User: What surface does this nanobody cover on its target, an AA1-like domain-containing protein from Cryptococcus?

Target: MLFNAPALFTTTLLALTASTSPVSAIDYRLLANKPGSGSIESFKISFKTQCPFFNPTNNTDANHRSTFFVPGDWQGQNTDSKALVYCTYTNPNGTVFAVTRELVNSLGGSFA

Starting nanobody: EVQLVESGGGLVQPGGSLRLSCAASGFTFSLLPMSWVRQAPGKGLEWIGRIYTSGNIKYNPSLKSLVTISRDNSKNTLYLQMNSLRAEDTATYYCATPVYSLSSEEYRYYWGQGTTVTVSS

Modelled complex:
Amino acid sequence: MLFNAPALFTTTLLALTASTSPVSAIDYRLLANKPGSGSIESFKISFKTQCPFFNPTNNTDANHRSTFFVPGDWQGQNTDSKALVYCTYTNPNGTVFAVTRELVNSLGGSFA
Amino acid sequence: EVQLVESGGGLVQPGGSLRLSCAASGFTFSLLPMSWVRQAPGKGLEWIGRIYTSGNIKYNPSLKSLVTISRDNSKNTLYLQMNSLRAEDTATYYCATPVYSLSSEEYRYYWGQGTTVTVSS
């Protein structure tokens, strides 16, 4: 049995949110400000380290789905202070939810 | 440097209880999830459970009734309380924490040296 660390190398197929054509993909990205202390690199390390192991709810049966962290804002600027981020989980019934805001806040980051 | 040191292992009678400790240093303890894992002699690794930074805990369902995980952030210490111990709980017990590495773009697990629990009459 493989040691099940949910952070290790899981390739996640994007769930199609579709009932009609054309199919729409959900964009989970949020624009976050890094914590006031530390660098964007330390923020990336903290965010990516904690996301697969972050569970702010009592739903301990949910599994990590995906982690996204790209420095910069929507225009690709401010790469030393801002990032587009998301952290998603899948419930046992297949529904997806994001813990992005809770995680960023717990790390001392903020949102515009 | 990340360091994890387990303690509290030893010989215990069947039906007994034991509390293991994991002292952590070299990182901000409150900002990392912590796990307990064990390895019985001649066997593979068995995950016991994980305590998240949120305070939530996920247990291996087969062990949930026997163990309780807790952490004390003021002492940088992780705990494993074990009750109603059986011979099959004889193992080396490790604490572990994952850290994302920018340079390798992958997760690295830091492990302690382990503490050995022997359940025997």
């Amino acid at each position: 049995m493989l040691f099940n660390a949910p952070a290790l190398f899981t390739t996640t197929l994007l769930a199609l949110t579709a009932s009609t054509s054309p199919v729409s993909a959900i964009d989970y990205r949020l624009l976050a400000n890094k914590p006031g202390s530390g660098s964007i690199e330390s923020f990336k390390i903290s965010f990516k380290t904690q996301c697969p192991f972050f569970n702010p709810t009592n739903n301990t049966d949910a599994n990590h789905r995906s982690t996204f962290f790209v420095p910069g804002d929507w225009q690709g600027q401010n790469t030393d202070s801002k990032a587009l981020v998301y952290c998603t989980y899948t419930n046992p019934n297949g529904t997806v939810f994001a813990v992005t805001r809770e995680l960023v806040n717990s790390l001392g980051g903020s949102f515009a | 440097e990340v360091q994890l040191v387990e303690s509290g292992g030893g010989l215990v009678q069947p039906g007994g209880s034991l509390r293991l400790s994991c002292a952590a240093s070299g990182f901000t303890f409150s900002l990392l999830p912590m796990s307990w894992v064990r390895q019985a002699p001649g066997k593979g690794l068995e995950w016991i459970g994980r305590i998240y930074t949120s305070g939530n805990i996920k247990y291996n369902p087969s062990l949930k009734s026997l163990v309780t995980i807790s952490r004390d952030n003021s002492k940088n210490t992780l705990y494993l309380q074990m009750n109603s111990l059986r011979a099959e709980d004889t193992a080396t017990y490790y604490c572990a924490t994952p850290v994302y590495s920018l340079s390798s773009e992958e997760y690295r697990y830091y492990w302690g040296q382990g503490t050995t629990v022997t359940v025997s009459s």

Advisor: Mainly a helical face from E41 to Q50 and the following loop, around F53. The binder's CDR3 lays Y100, L102 and Y107 along the helix, while its P33, R50, Y52 and P98 surround target F53. Numbering is sequential along each chain. All structures and mutation effects here come from computed predictions, not measurements.

User: Taking the start as the working design, characterise the effect of Y100->S on binding.

Advisor: Unfavourable: predicted binding suffers. The tyrosine rests against target K48 and T49, and its backbone hydrogen-bonds to T49. The serine mutant cannot be placed reliably, but so small a side chain probably leaves that patch uncovered.

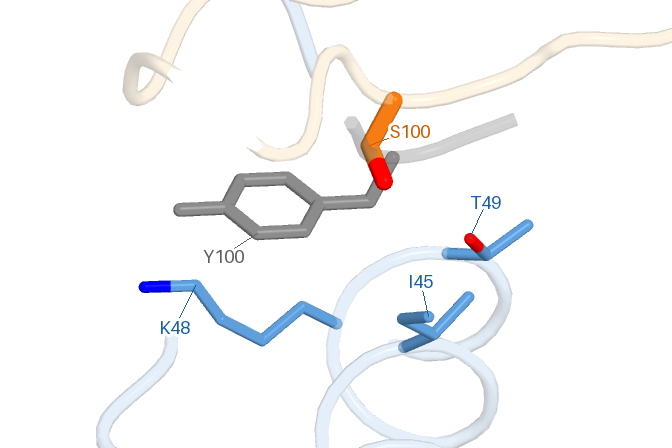
Y100->S laid onto the earlier pose, with the old side chain gray, the new one orange and target I45, K48 and T49 blue. These views use one predicted model apiece and draw its polar contacts as dashes; the text goes by what most predictions agree on, which may be fewer bonds.

User: Suppose R50->T were introduced. What would happen to binding?

Advisor: Probably little change, by the prediction, so R50 stays. The arginine touches target F53, and the mutant's pose is uncertain. The level result suggests that this contact is dispensable.

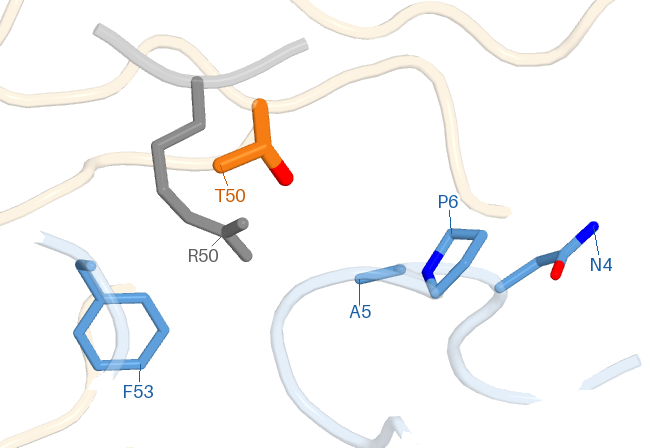
R50->T near target N4, A5, P6 and F53.

User: Assume Y100->E were introduced. Is binding predicted to drop?

Advisor: Yes, it is predicted to drop. Glutamate could in principle pair with target K48, but no dependable pose emerges. A charge seems a poor substitute for a ring lying across K48 and T49.

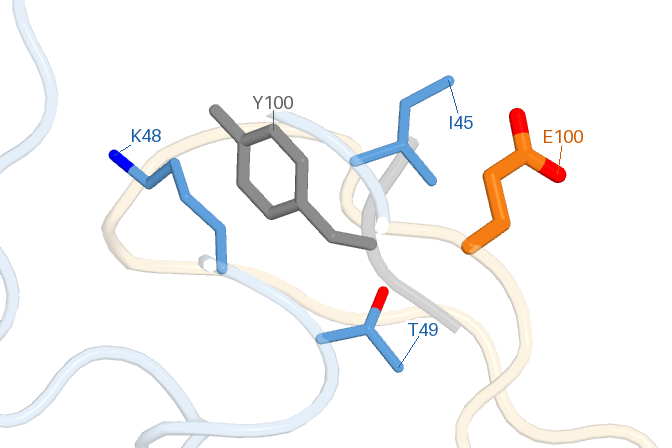
Y100->E laid onto the earlier pose beside target I45, K48 and T49.

User: Characterise the effect of Y100->F/Y107->R.

Advisor: Unfavourable: modelled binding suffers. Both tyrosines cover target K48 and T49, and Y107 also touches target P52 and hydrogen-bonds to the K48 backbone. Phenylalanine keeps a ring, whereas arginine brings positive charge near a lysine. That may be the cost, but the mutant has no trustworthy pose and the mutations come together.

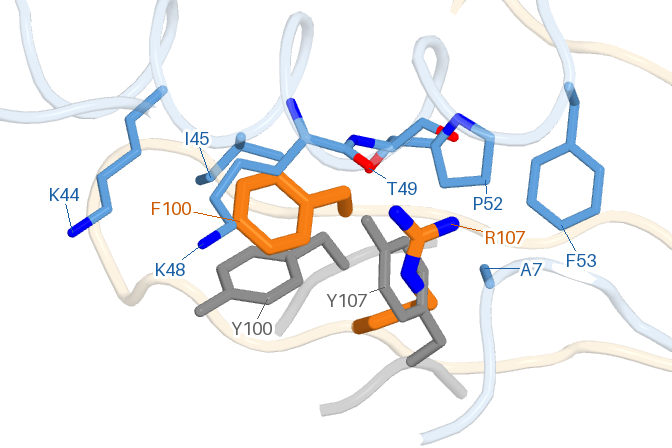
Y100->F/Y107->R laid onto the earlier pose near target K48, T49, P52 and F53.

User: Suppose T53->R/P98->Q/Y100->R were introduced. What would happen?

Advisor: Binding would be expected to weaken. Binder T53 hydrogen-bonds to target Q50, P98 meets target F53, and Y100 covers the helix. Long polar replacements could disturb any of these, and without a reliable pose none can be singled out.

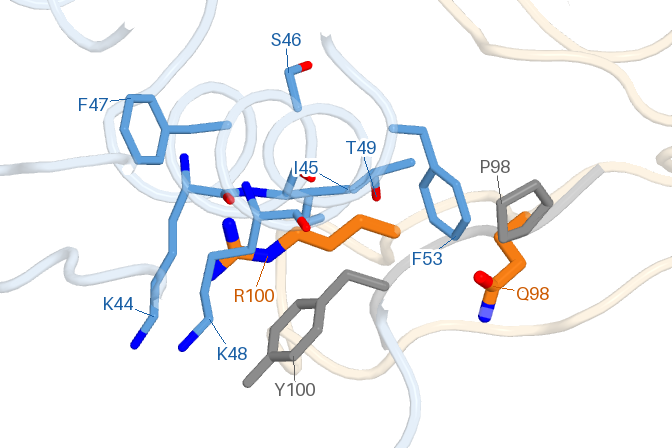
Y100->R and P98->Q laid onto the earlier pose near target I45, K48, T49 and F53.

User: Assume L102->V were introduced. Is binding predicted to drop?

Advisor: Yes, a drop is predicted. The leucine nestles against target E41, K44 and I45. The mutant's placement is unclear, but valine, shorter and branched nearer the backbone, may not reach this patch.

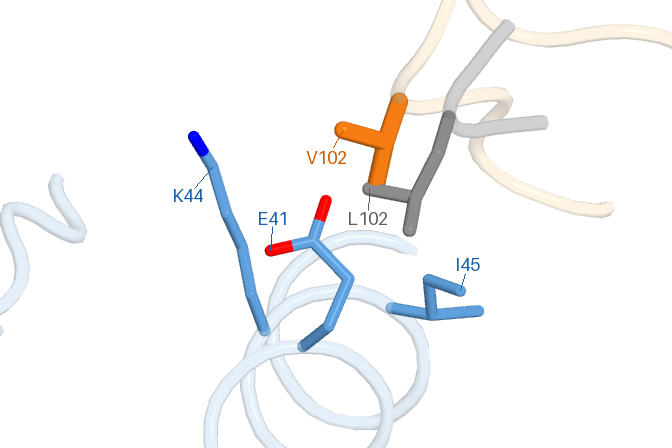
L102->V beside target E41, K44 and I45.

User: Characterise the effect of Y107->L.

Advisor: Strongly favourable: predicted binding improves greatly, and this mutant becomes the working design. Leucine gives up the tyrosine's contacts with target K48 and P52, hydrogen bond included, but keeps T49 and gains F53. Binder Y100 now reaches target I45, while binder Y52 loses target F54 and binder S54 loses its hydrogen bond to target N55. A smaller nonpolar side chain may let CDR3 settle more snugly against the helix.

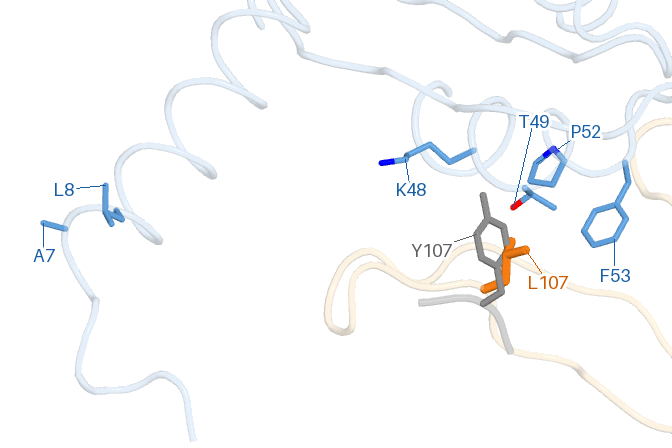
Y107->L among target K48, T49, P52 and F53.

User: Suppose S103->E were added. What would happen?

Advisor: Probably little change in computed binding, so S103 stays. Neither side chain makes a lasting contact with the target, so the new charge apparently has nothing to act on.

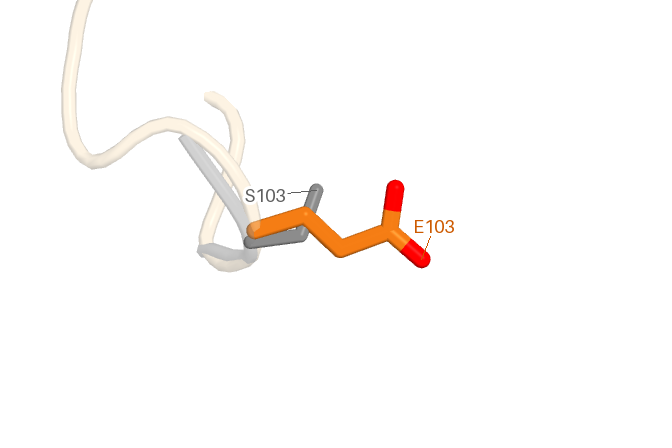
S103->E, with no target residue close enough to be drawn.

User: Assume L102->D were introduced. Is binding predicted to drop?

Advisor: Yes, it is predicted to fall. Aspartate forms a salt bridge with target K44 and still touches I45, but loses the leucine's contact with E41. The ion pair probably cannot repay the lost nonpolar surface, especially with acidic E41 nearby.

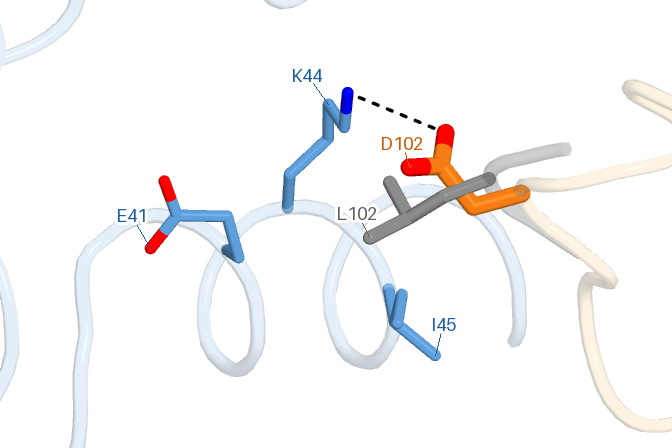
L102->D beside target E41, K44 and I45.

User: Characterise the effect of S54->H/S101->D.

Advisor: Favourable: predicted binding improves, and both join the working design. Serine 54 only grazes target N55, whereas histidine leans on target F54. Position 101 has no consistent contact before or after. Binder F27 gains target I45, although binder L32 and L107 leave target T49 and binder L31 loses its backbone hydrogen bond to target Q50. The new ring contacts may help, but neither mutation is tested alone.

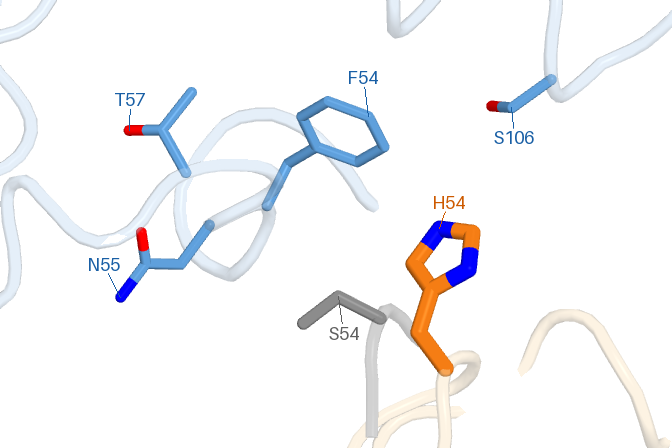
S54->H near target F54, N55, T57 and S106.

User: Suppose P98->V/L102->A were introduced. What would happen?

Advisor: Binding would be expected to weaken sharply. Valine keeps the proline's contact with target F53, but alanine merely brushes target E41 and loses K44 and I45. The binder shifts, taking its F27 off target I45 while restoring the bond to Q50 and picking up target A5 and L13. Shortening L102 is a plausible cause, given the other mutants there, though P98->V may contribute.

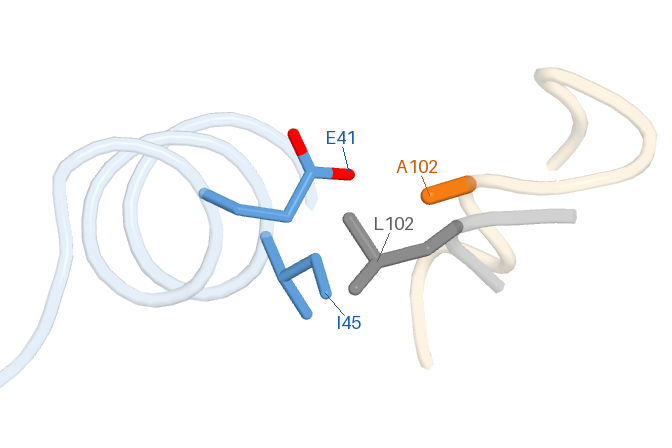
L102->A near target E41 and I45, with the old binder laid onto the new pose.

User: Assume Y52->M/K58->L/L102->K were introduced. Is binding predicted to drop?

Advisor: Yes, the predicted drop is steep. The mutant loses a ring against target F53 and a lysine that hardly reaches target T60, and it replaces the leucine beside target K44 with a positive charge. Lost packing and repulsion are both possible, but no settled pose distinguishes them.

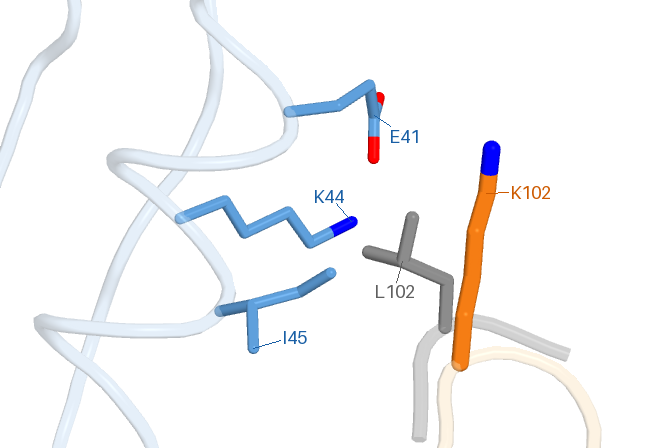
L102->K beside target E41, K44 and I45.

User: Characterise the effect of H54->S/Y109->E.

Advisor: Unfavourable: computed binding suffers. The histidine's contact with target F54 disappears, as does the tyrosine's faint touch on target F53, and neither replacement engages the target. Binder L31 regains its bond to target Q50, apparently without making up the difference. Either mutation could be responsible.

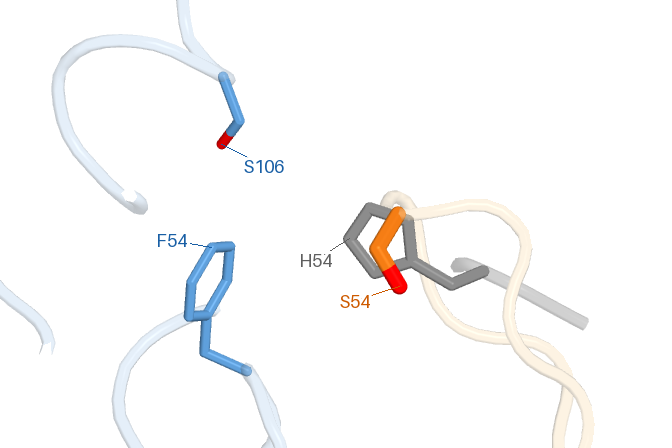
H54->S near target F54 and S106.

User: Suppose P33->V/H54->N/Y100->F were introduced. What would happen?

Advisor: Binding would be expected to improve, and all three enter the working design. Valine keeps the contact with target F53. Phenylalanine, like the tyrosine, covers target K44, I45, K48 and T49 and keeps the backbone hydrogen bond to T49, so the hydroxyl appears unnecessary. Asparagine leaves target F54 and only skims N55 and P56.

The binder also moves, so that its E105 forms a salt bridge with target K44 and its L31 bonds to target Q50 again. The gain may come from this reseating, which cannot be assigned to one mutation.

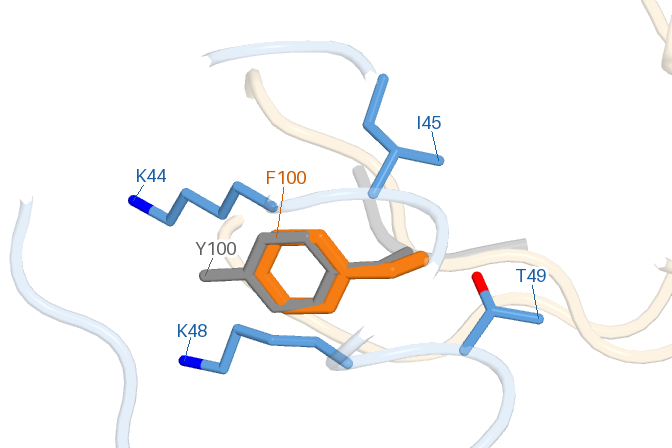
Y100->F against target K44, I45, K48 and T49.

User: Assume P98->A/F100->I were introduced. Is binding predicted to drop?

Advisor: Yes, it is predicted to drop a long way. Alanine still meets target F53, but isoleucine loses target K44 and the backbone hydrogen bond to T49. In the altered pose, binder L31 moves from target Q50 to S42, I45 and S46, while binder F27 loses target I45 and L102 loses target E41. The flat ring, the rigid proline or both may hold CDR3 in register.

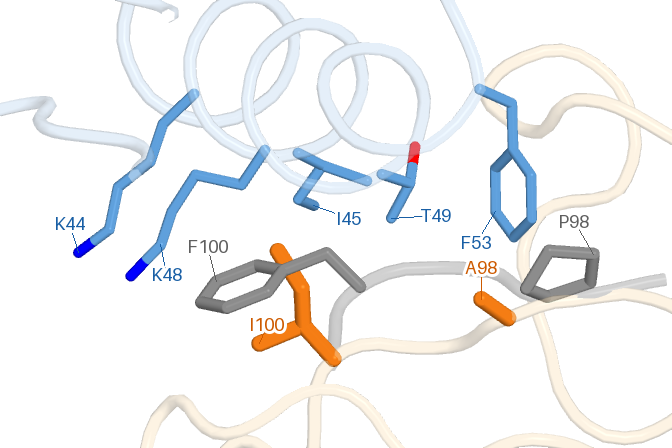
P98->A/F100->I near target K44, I45, K48, T49 and F53.

User: Characterise the effect of L107->S in the binder.

Advisor: Strongly unfavourable: predicted binding suffers badly. In the working design this leucine lies against target P52, and the serine mutant finds no convincing pose. The position seems to need more nonpolar bulk than serine offers.

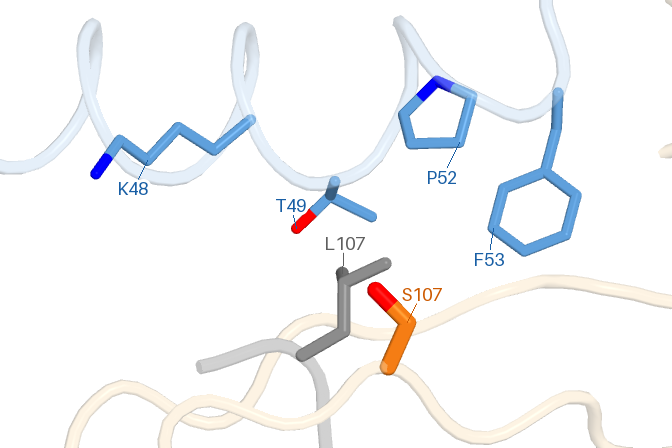
Binder L107->S near target K48, T49, P52 and F53.

User: Suppose V33->I/V99->N were introduced. What would happen?

Advisor: Modelled binding would weaken. Isoleucine keeps target F53 and adds T49 and Q50, while position 99 stays at the fringe of target I45 and T49. As the pose shifts, binder T53 hydrogen-bonds to target Q50 and P98 reaches target T49. These added contacts do not explain the loss.

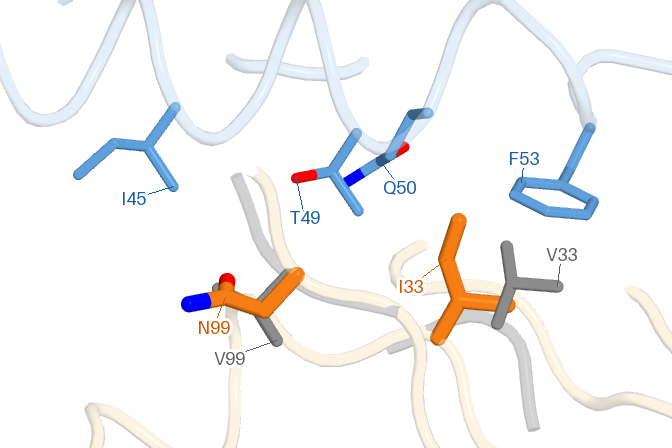
V33->I/V99->N near target I45, T49, Q50 and F53.

User: Which design ranks best overall?

Advisor: The working design carrying P33->V/S54->N/Y100->F/S101->D/Y107->L. It is predicted to bind far better than the start, and its interface is modelled with confidence.

Sequence: EVQLVESGGGLVQPGGSLRLSCAASGFTFSLLVMSWVRQAPGKGLEWIGRIYTNGNIKYNPSLKSLVTISRDNSKNTLYLQMNSLRAEDTATYYCATPVFDLSSEELRYYWGQGTTVTVSS

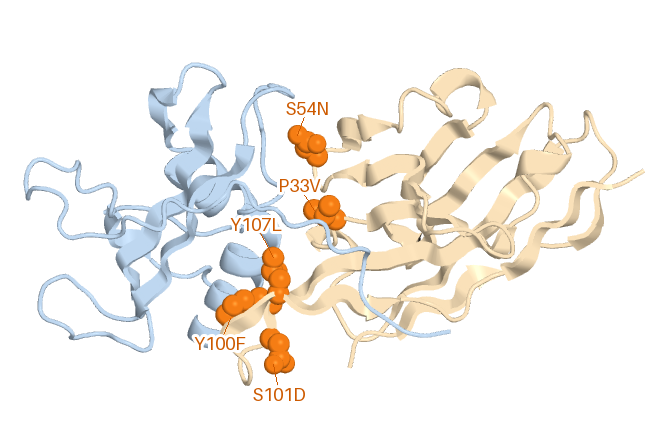
The whole final complex, with the target pale blue, the binder pale orange and the side chains that differ from the start as orange spheres.

User: What does this target want from a binder?

Advisor: The predictions favour nonpolar cover for the target helix, where even the lysines offer hydrocarbon stems to lie against. That means an aromatic ring at binder position 100, with its backbone bonded to target T49, and leucine at 102 against target E41, K44 and I45. At binder position 107, near target P52, leucine gives the clearest predicted gain from a single mutation.

Target F53 is the other anchor, surrounded by binder V33, Y52 and P98. In support, binder F27 touches target I45, binder L31 bonds to target Q50 and touches the target's own L107, and binder E105 pairs with target K44.

The predictions tolerate the changes tried at binder positions 50 and 103. They argue against removing the ring at 100, shortening or charging 102, and making 107 small and polar. They also caution against trading good packing for a salt bridge, or assuming that more contacts make a better design.